# Side-chain replacements in a nanobody directed at acylphosphatase

An arginine on a strand of acylphosphatase lay at the centre of the modelled binding site, where all three complementarity-determining regions (CDRs) of a nanobody converged on it.

Target sequence: MSADLLSVDFEVFGKVQGVFFRKYTQSEAKKLGLVGWVRNTAAGTVQGRVQGPGDQVRQMQEWLKTTGSPQSRIVQAQFTNEQKVQALDFTDFQVVRT

Starting nanobody sequence: DVQLVESGGGLVQPGGSLRLSCAASGRTSSTFDYGWFRQAPGKEREFIGAILLGLDRAYYALSEKGRFTISRDNSKNTLYLQMNSLRPEDTAVYYCAAIRGGLISNPSYYDYWGQGTLVTVSS

Backbone model:
């Protein structure tokens, strides 16, 4: 079990809006004990930030890259600002609305 | 519950063009999108590109450099692969396939496949 906390920004491209992707992302993150946020973008992508224990963050990255919501079609997932952090910036994983 | 039939393969000279068709039938609701793959002798299936019908947009493998175009018939469940400037290394069996969810470049996420159509590029 990794003791390191990681923070990763993500953006997922494809048929990822209108397929409950944000809801499933929140559910998967909560299941893995991860915190952060997810939103739809005007460009038709889904983006966010996920933080937590390193092993769980890596599992979340694989889910975002290959699986997603049941009716999503993932073209690509991009991950940026991957870094170790000393503390989490969030207390929950939220869908950002508006 | 989707049946896919490719057609339009054949022998073509280098530099030539060919248009492949993929007729989709059965349960072809908006829950499926479609990709094109090819498999040269002795090689693994290679992703060419996919069309996401809800977005009316095609996406291509990073290695693809604009010689191939994926499109669809506006009126029917027929998809096309237009191949231009063909080269001998394009010789392969070409497949269309249907995906409900997952990574579009990974063949393991495609649930239904056609039998394929052979394209031979030879002088």

All structures and outcomes were computed, by predicting each complex and assessing its interface, and none was measured. Residues are numbered sequentially along each chain, without an antibody numbering scheme.

The arginine, target R73, belonged to a strand that continued through I74 and V75. The site also included target G14 and K15 on another strand, a helix bearing T66 and T67, and a loop from G68 to S72. Each mutant was made from and compared with the reference, meaning the best design up to that point, initially the starting nanobody.

## 1. I104L

Computed against the reference, I104L was strongly negative for binding. In CDR3, I104 had rested against target R73, I74 and V75, with its backbone hydrogen-bonded to that of I74. The mutant could not be placed reliably on the target. Since leucine matches isoleucine in size, the branch next to the backbone probably mattered, perhaps by favoring an extended conformation beside the target strand.

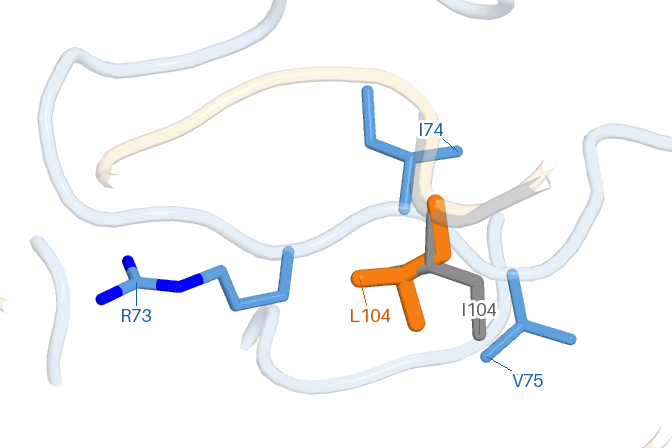
I104L beside target R73, I74 and V75, with the old side chain in gray, the new one in orange and target residues in blue. Throughout, dashed lines are the polar contacts of just the one model drawn; the discussion ignores those that don't recur across predictions.

## 2. G101R

For the G101R mutant, the interface was predicted to bind far better. G101 in CDR3 had only grazed target P70, S72 and R73. Arginine hydrogen-bonded to the backbone of target G68 and lay against S69 and P70, suggesting that its long side chain covered loop surface while delivering a hydrogen-bond donor. This mutant became the reference.

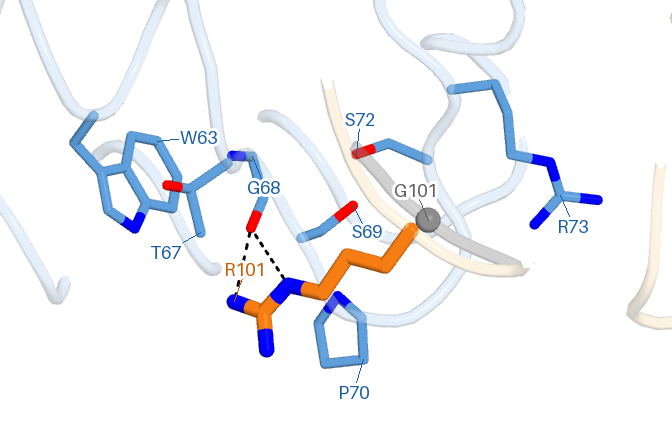
G101R with target G68, S69, P70 and surrounding residues.

## 3. D33A

For this binder, D33A severely hindered predicted binding. D33 in CDR1 had formed a salt bridge with target R73, which alanine cannot make, and no dependable model of the complex emerged. The charge pair probably helped to anchor the nanobody.

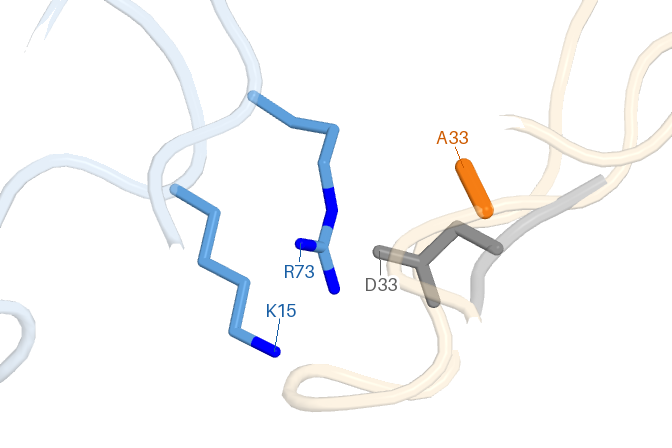
D33A overlaid on the reference pose, with target K15 and R73.

## 4. F32Y/D33E

The F32Y/D33E mutant's modelled engagement with the target faded sharply. Binder F32 had only brushed target R73, while D33 supplied the salt bridge, and the mutant's placement was uncertain. Glutamate retained the charge but may have been too long to position it well, although an effect of the tyrosine could not be excluded.

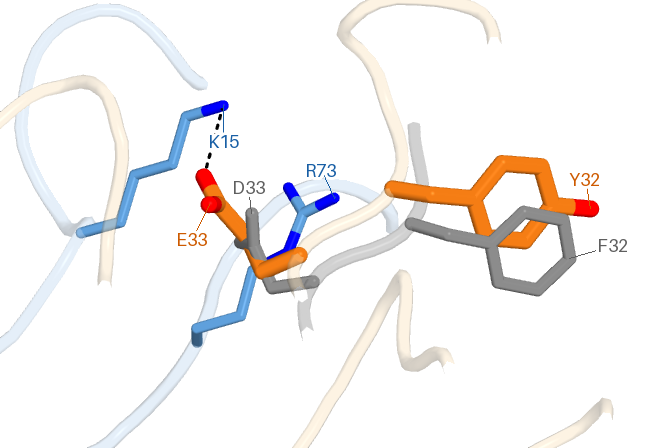
F32Y/D33E with target K15 and R73.

## 5. I104Y

Incorporating I104Y was predicted to reduce affinity greatly. Tyrosine kept the contacts with target R73, I74 and V75, but the nanobody shifted. Binder F47 now reached target V75 and binder Y59 reached G14, whereas binder R100 lost its backbone hydrogen bond to R73 and R101 left G68 and S69. The larger ring apparently fitted only at the expense of other CDR3 contacts.

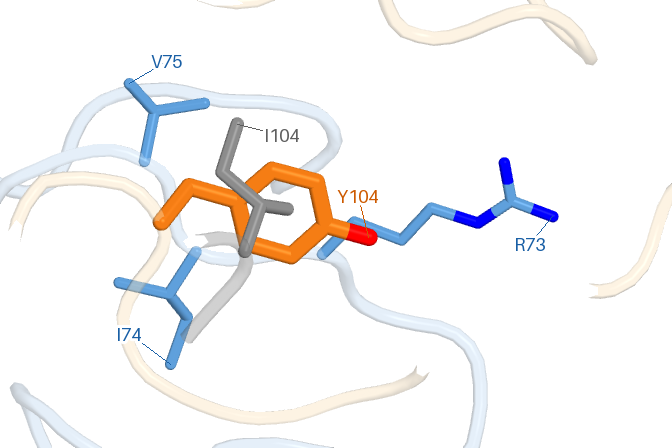
I104Y with target R73, I74 and V75.

## 6. L103H

Relative to the reference, the computed effect of L103H on binding was strongly negative. L103 in CDR3 had nestled against target T66 and I74. Histidine preserved the backbone hydrogen bond with T66, but exchanged that packing for contact with target K65 and a hydrogen bond to the V75 backbone. A polar ring seemed a poor substitute for leucine's nonpolar surface.

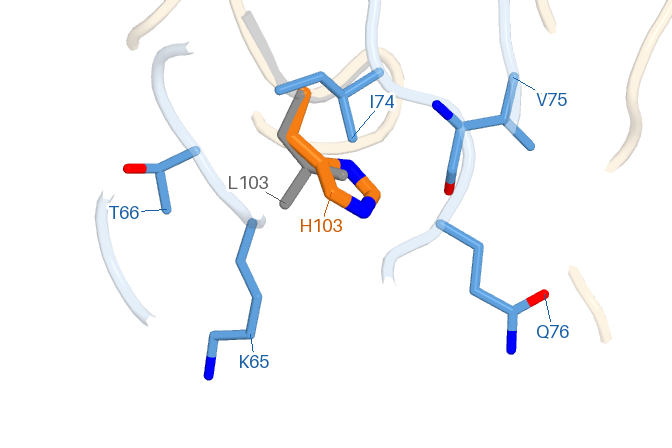
L103H with target K65, T66, I74 and V75.

## 7. S30Y/R101Y

With S30Y/R101Y, the interface was expected to bind far worse. Binder S30 had made no persistent target contact, whereas R101 had engaged target G68, S69 and P70. The mutant had no well-defined position on the target. Loss of the arginine was the likelier cause, but neither replacement was examined alone.

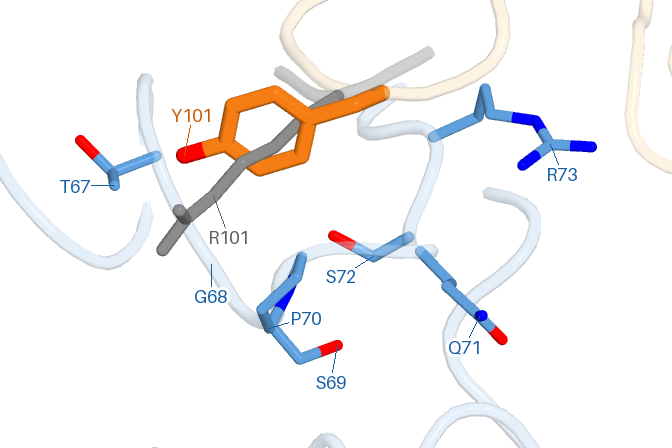
R101Y with the target segment from T67 to R73.

## 8. F32E

In the prediction, F32E helped binding. Both phenylalanine and glutamate at this CDR1 position made only marginal contact with target R73, so the contacts did not explain the gain. Longer-range attraction between the added negative charge and the arginine was one possibility. F32E joined G101R in the reference.

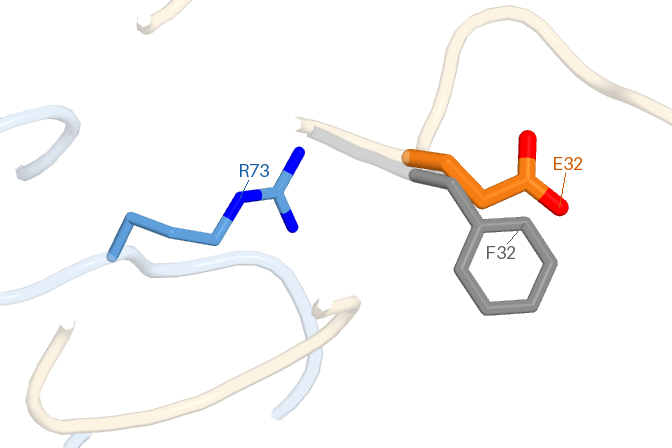
F32E with target R73.

## 9. G102N

The G102N mutant's predicted engagement weakened greatly. The backbone of binder G102 had paired with those of target S72 and I74. Asparagine kept the I74 bond and hydrogen-bonded to target T67, S69 and R73, but the S72 pairing disappeared and the nanobody moved. It gained contacts at target G14 and K15, while binder T31 and R100 released R73 and Y59 left V75. The original arrangement probably had little room for a side chain here.

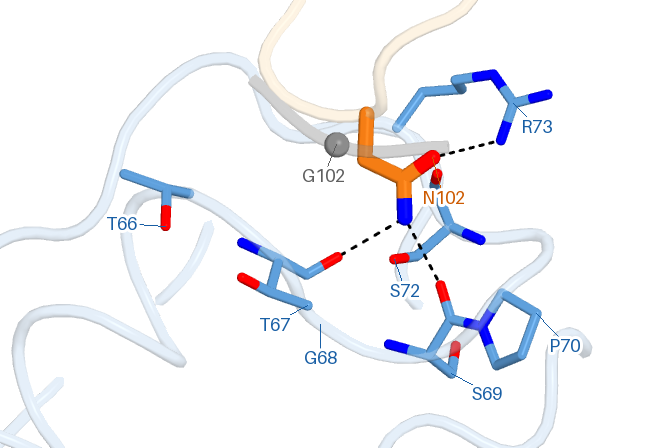
G102N with target T67, S69, S72, R73 and neighboring residues.

## 10. R101N

Introducing R101N was computed to lower affinity substantially. The binder's arginine had hydrogen-bonded to the backbone at target G68 and S69 and lain along S69 and P70. Asparagine retained contact with P70 and bonded to T67, S69 and S72, but lacked the G68 bond and the packing against S69. These alternative hydrogen bonds apparently could not make up for arginine's reach or charge.

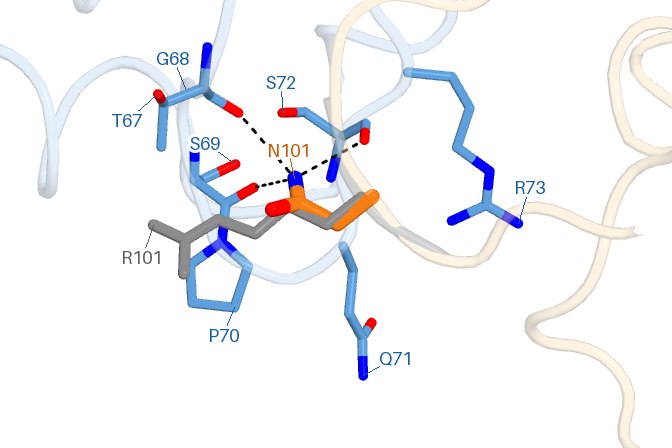
R101N with the target segment from T67 to R73.

## 11. L53D/G102Y

Computed against the reference, L53D/G102Y was highly unfavorable for binding. L53 in CDR2 had scarcely met target K15, while G102 had paired with the backbone at target S72 and I74. No reliable complex was obtained. Crowding at binder position 102 would agree with the G102N result, although L53D may also have contributed.

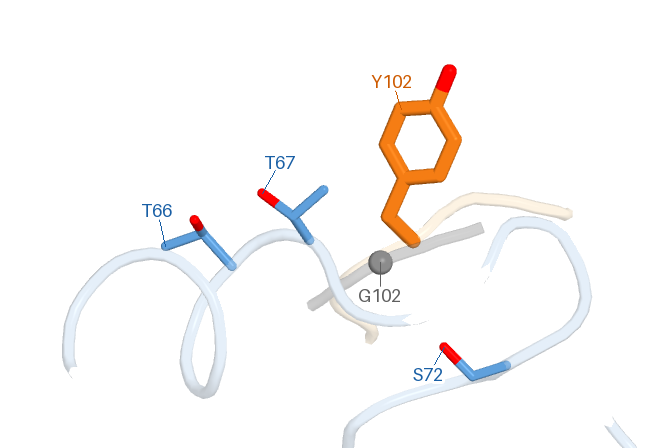
G102Y with target T66, T67 and S72.

## 12. R101G

For the R101G mutant, the modelled interface bound far worse. Restoring glycine removed the hold on target G68 and S69 and left only glancing contact with P70, S72 and R73. Binder T31 also lost its backbone hydrogen bond to R73. The advantage of arginine thus persisted in the presence of E32.

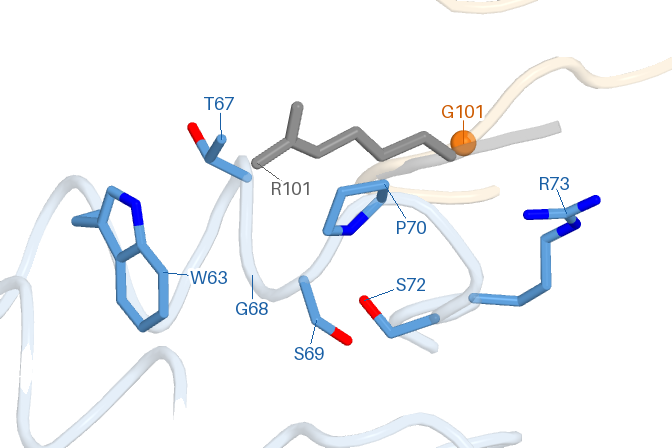
R101G with target G68, S69, P70, S72 and R73.

## 13. Y109F

For this binder, Y109F was predicted to be roughly binding-neutral. Y109 in CDR3 had both leaned on target T66 and hydrogen-bonded to it. Phenylalanine, which lacks the hydroxyl, kept only the packing, suggesting that the bond added little. The reference retained tyrosine.

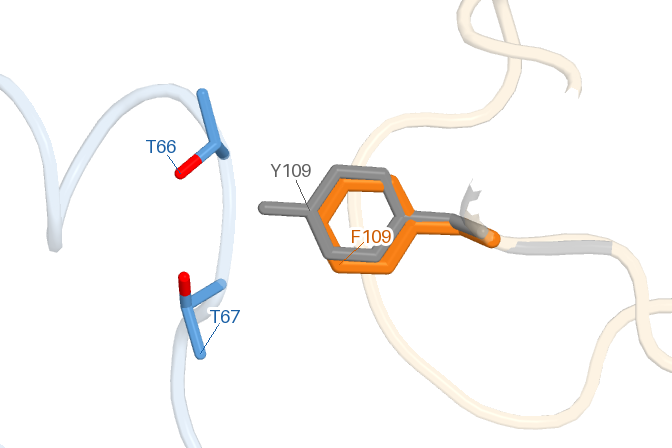
Y109F with target T66 and T67.

## 14. T31E

The T31E mutant's computed engagement with the target faded. T31 in CDR1 had made a backbone hydrogen bond to target R73, whereas glutamate made no lasting contact. Gains elsewhere, between binder D33, L55 and Y109 and target R73, G14 and T66 respectively, did not compensate. The replacement may have disturbed the local backbone, and extra negative charge in CDR1 was evidently not enough in itself.

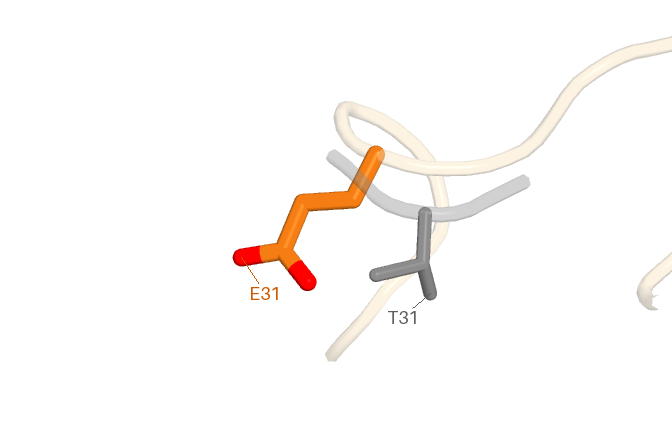
T31E with the previous binder overlaid on the new pose, and no target residue near enough to be drawn.

## 15. G54S/Y109S

Incorporating G54S/Y109S was predicted to boost affinity. Position 54 in CDR2 remained at the fringe of target K15, while S109 gave up tyrosine's hydrogen bond and packing and only skimmed target T66. The contacts did not account for the improvement, and neither replacement could be credited separately. Both were carried into the reference.

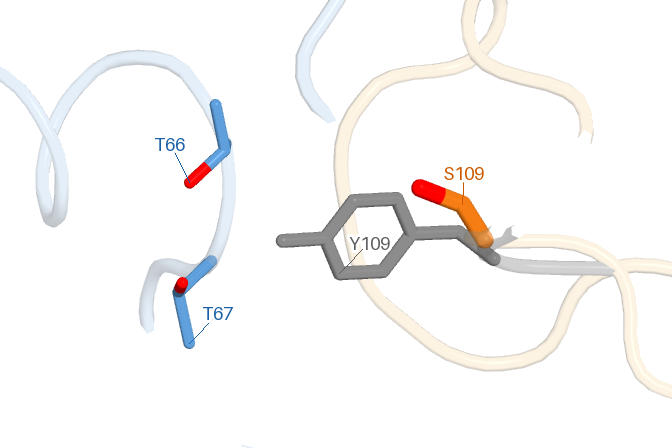
Y109S with target T66 and T67.

## 16. I99Y

Compared with the reference, I99Y was strongly negative for computed binding. Both side chains at this CDR3 position lay against target R73. With tyrosine, however, binder R100 and G102 lost their backbone hydrogen bonds to target R73 and S72 respectively, and R101 no longer rested on S69. Although binder S54 gained contact with target K15, the bulkier ring appeared to unsettle the adjoining CDR3 residues.

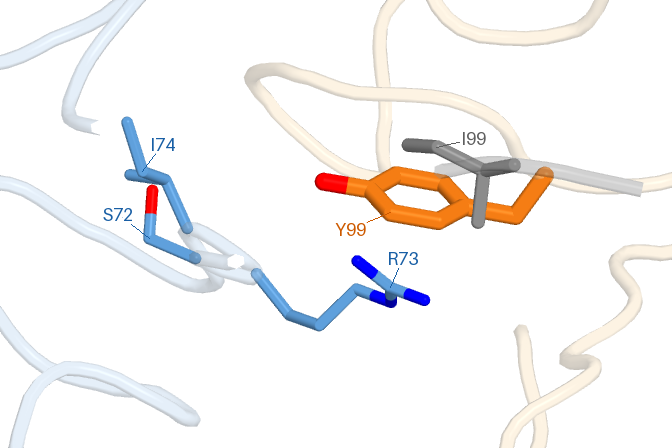
I99Y with target S72, R73 and I74.

## 17. D33G

With D33G, the interface was predicted to bind far worse. Glycine removed the carboxylate that had paired with target R73, and, as with alanine, the nanobody could not be positioned with confidence. The neighboring binder E32 apparently could not stand in for D33.

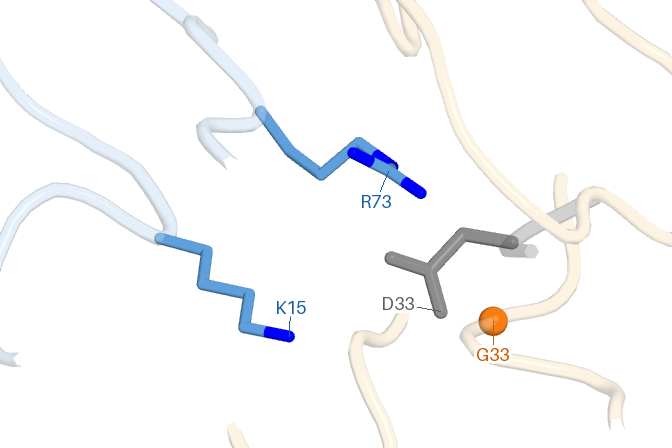
D33G with target K15 and R73.

## 18. L55F

In the model, L55F was essentially neutral for binding. L55 in CDR2 had made only slight contact with target G14 and K15, and phenylalanine settled more fully against both. Added contact at this edge of the site brought no clear benefit, and the replacement was not retained.

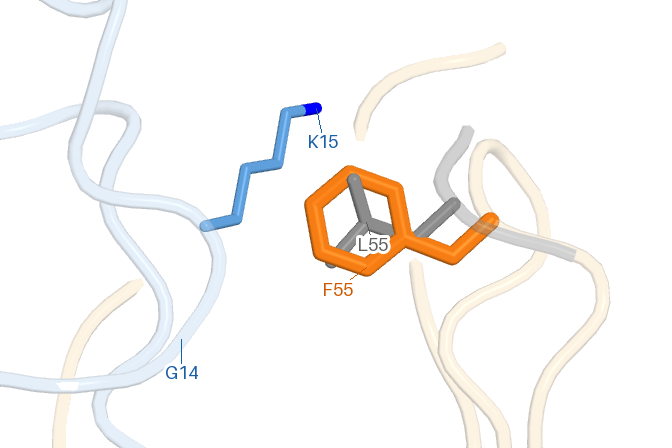
L55F with target G14 and K15.

## What the target favored

The best design overall was mutant 15, which carried F32E/G54S/G101R/Y109S relative to the starting nanobody. It was predicted to bind far better than the start, and its interface was modelled with confidence.

Final nanobody sequence: DVQLVESGGGLVQPGGSLRLSCAASGRTSSTEDYGWFRQAPGKEREFIGAILLSLDRAYYALSEKGRFTISRDNSKNTLYLQMNSLRPEDTAVYYCAAIRRGLISNPSSYDYWGQGTLVTVSS

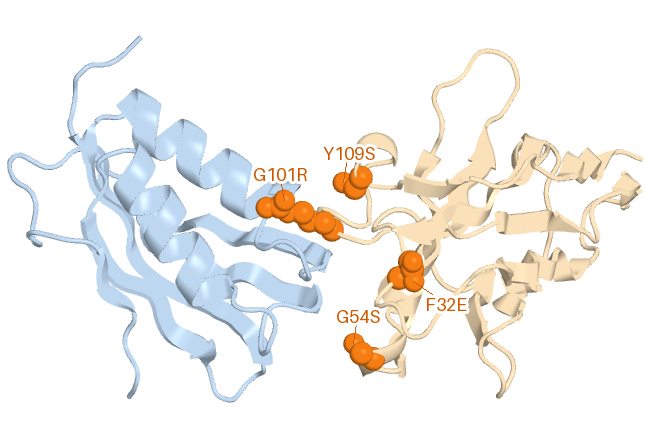
The whole final complex, with the target in pale blue, the binder in pale orange and the side chains of F32E/G54S/G101R/Y109S as orange spheres.

The predictions favored a binder that surrounded target R73 and paired with the backbone on either side of it. Aspartate at binder position 33 supplied the salt bridge, L52, I99 and I104 provided nonpolar contact with the arginine, and T31 and R100 added backbone hydrogen bonds. Binder Y59 covered target V75 further along the strand.

CDR3 carried most of the interface. Among the residues compared, the models preferred isoleucine at 99, arginine at 101 to reach the target loop from G68 to P70, glycine at 102 for close backbone pairing, leucine at 103 against target T66 and I74, and isoleucine at 104 along the strand. The periphery was more permissive: glutamate was favored at binder position 32, serines at 54 and 109 were favored as a pair, and position 55 accepted leucine or phenylalanine.

The predictions argued against removing the binder's D33 carboxylate, shortening R101, adding a side chain at 102, or placing tyrosine at 99 or 104, histidine at 103 or glutamate at 31. Even leucine at 104 was strongly disfavored. New contacts did not improve predicted binding when they came at the cost of those around target R73 and the adjacent loop.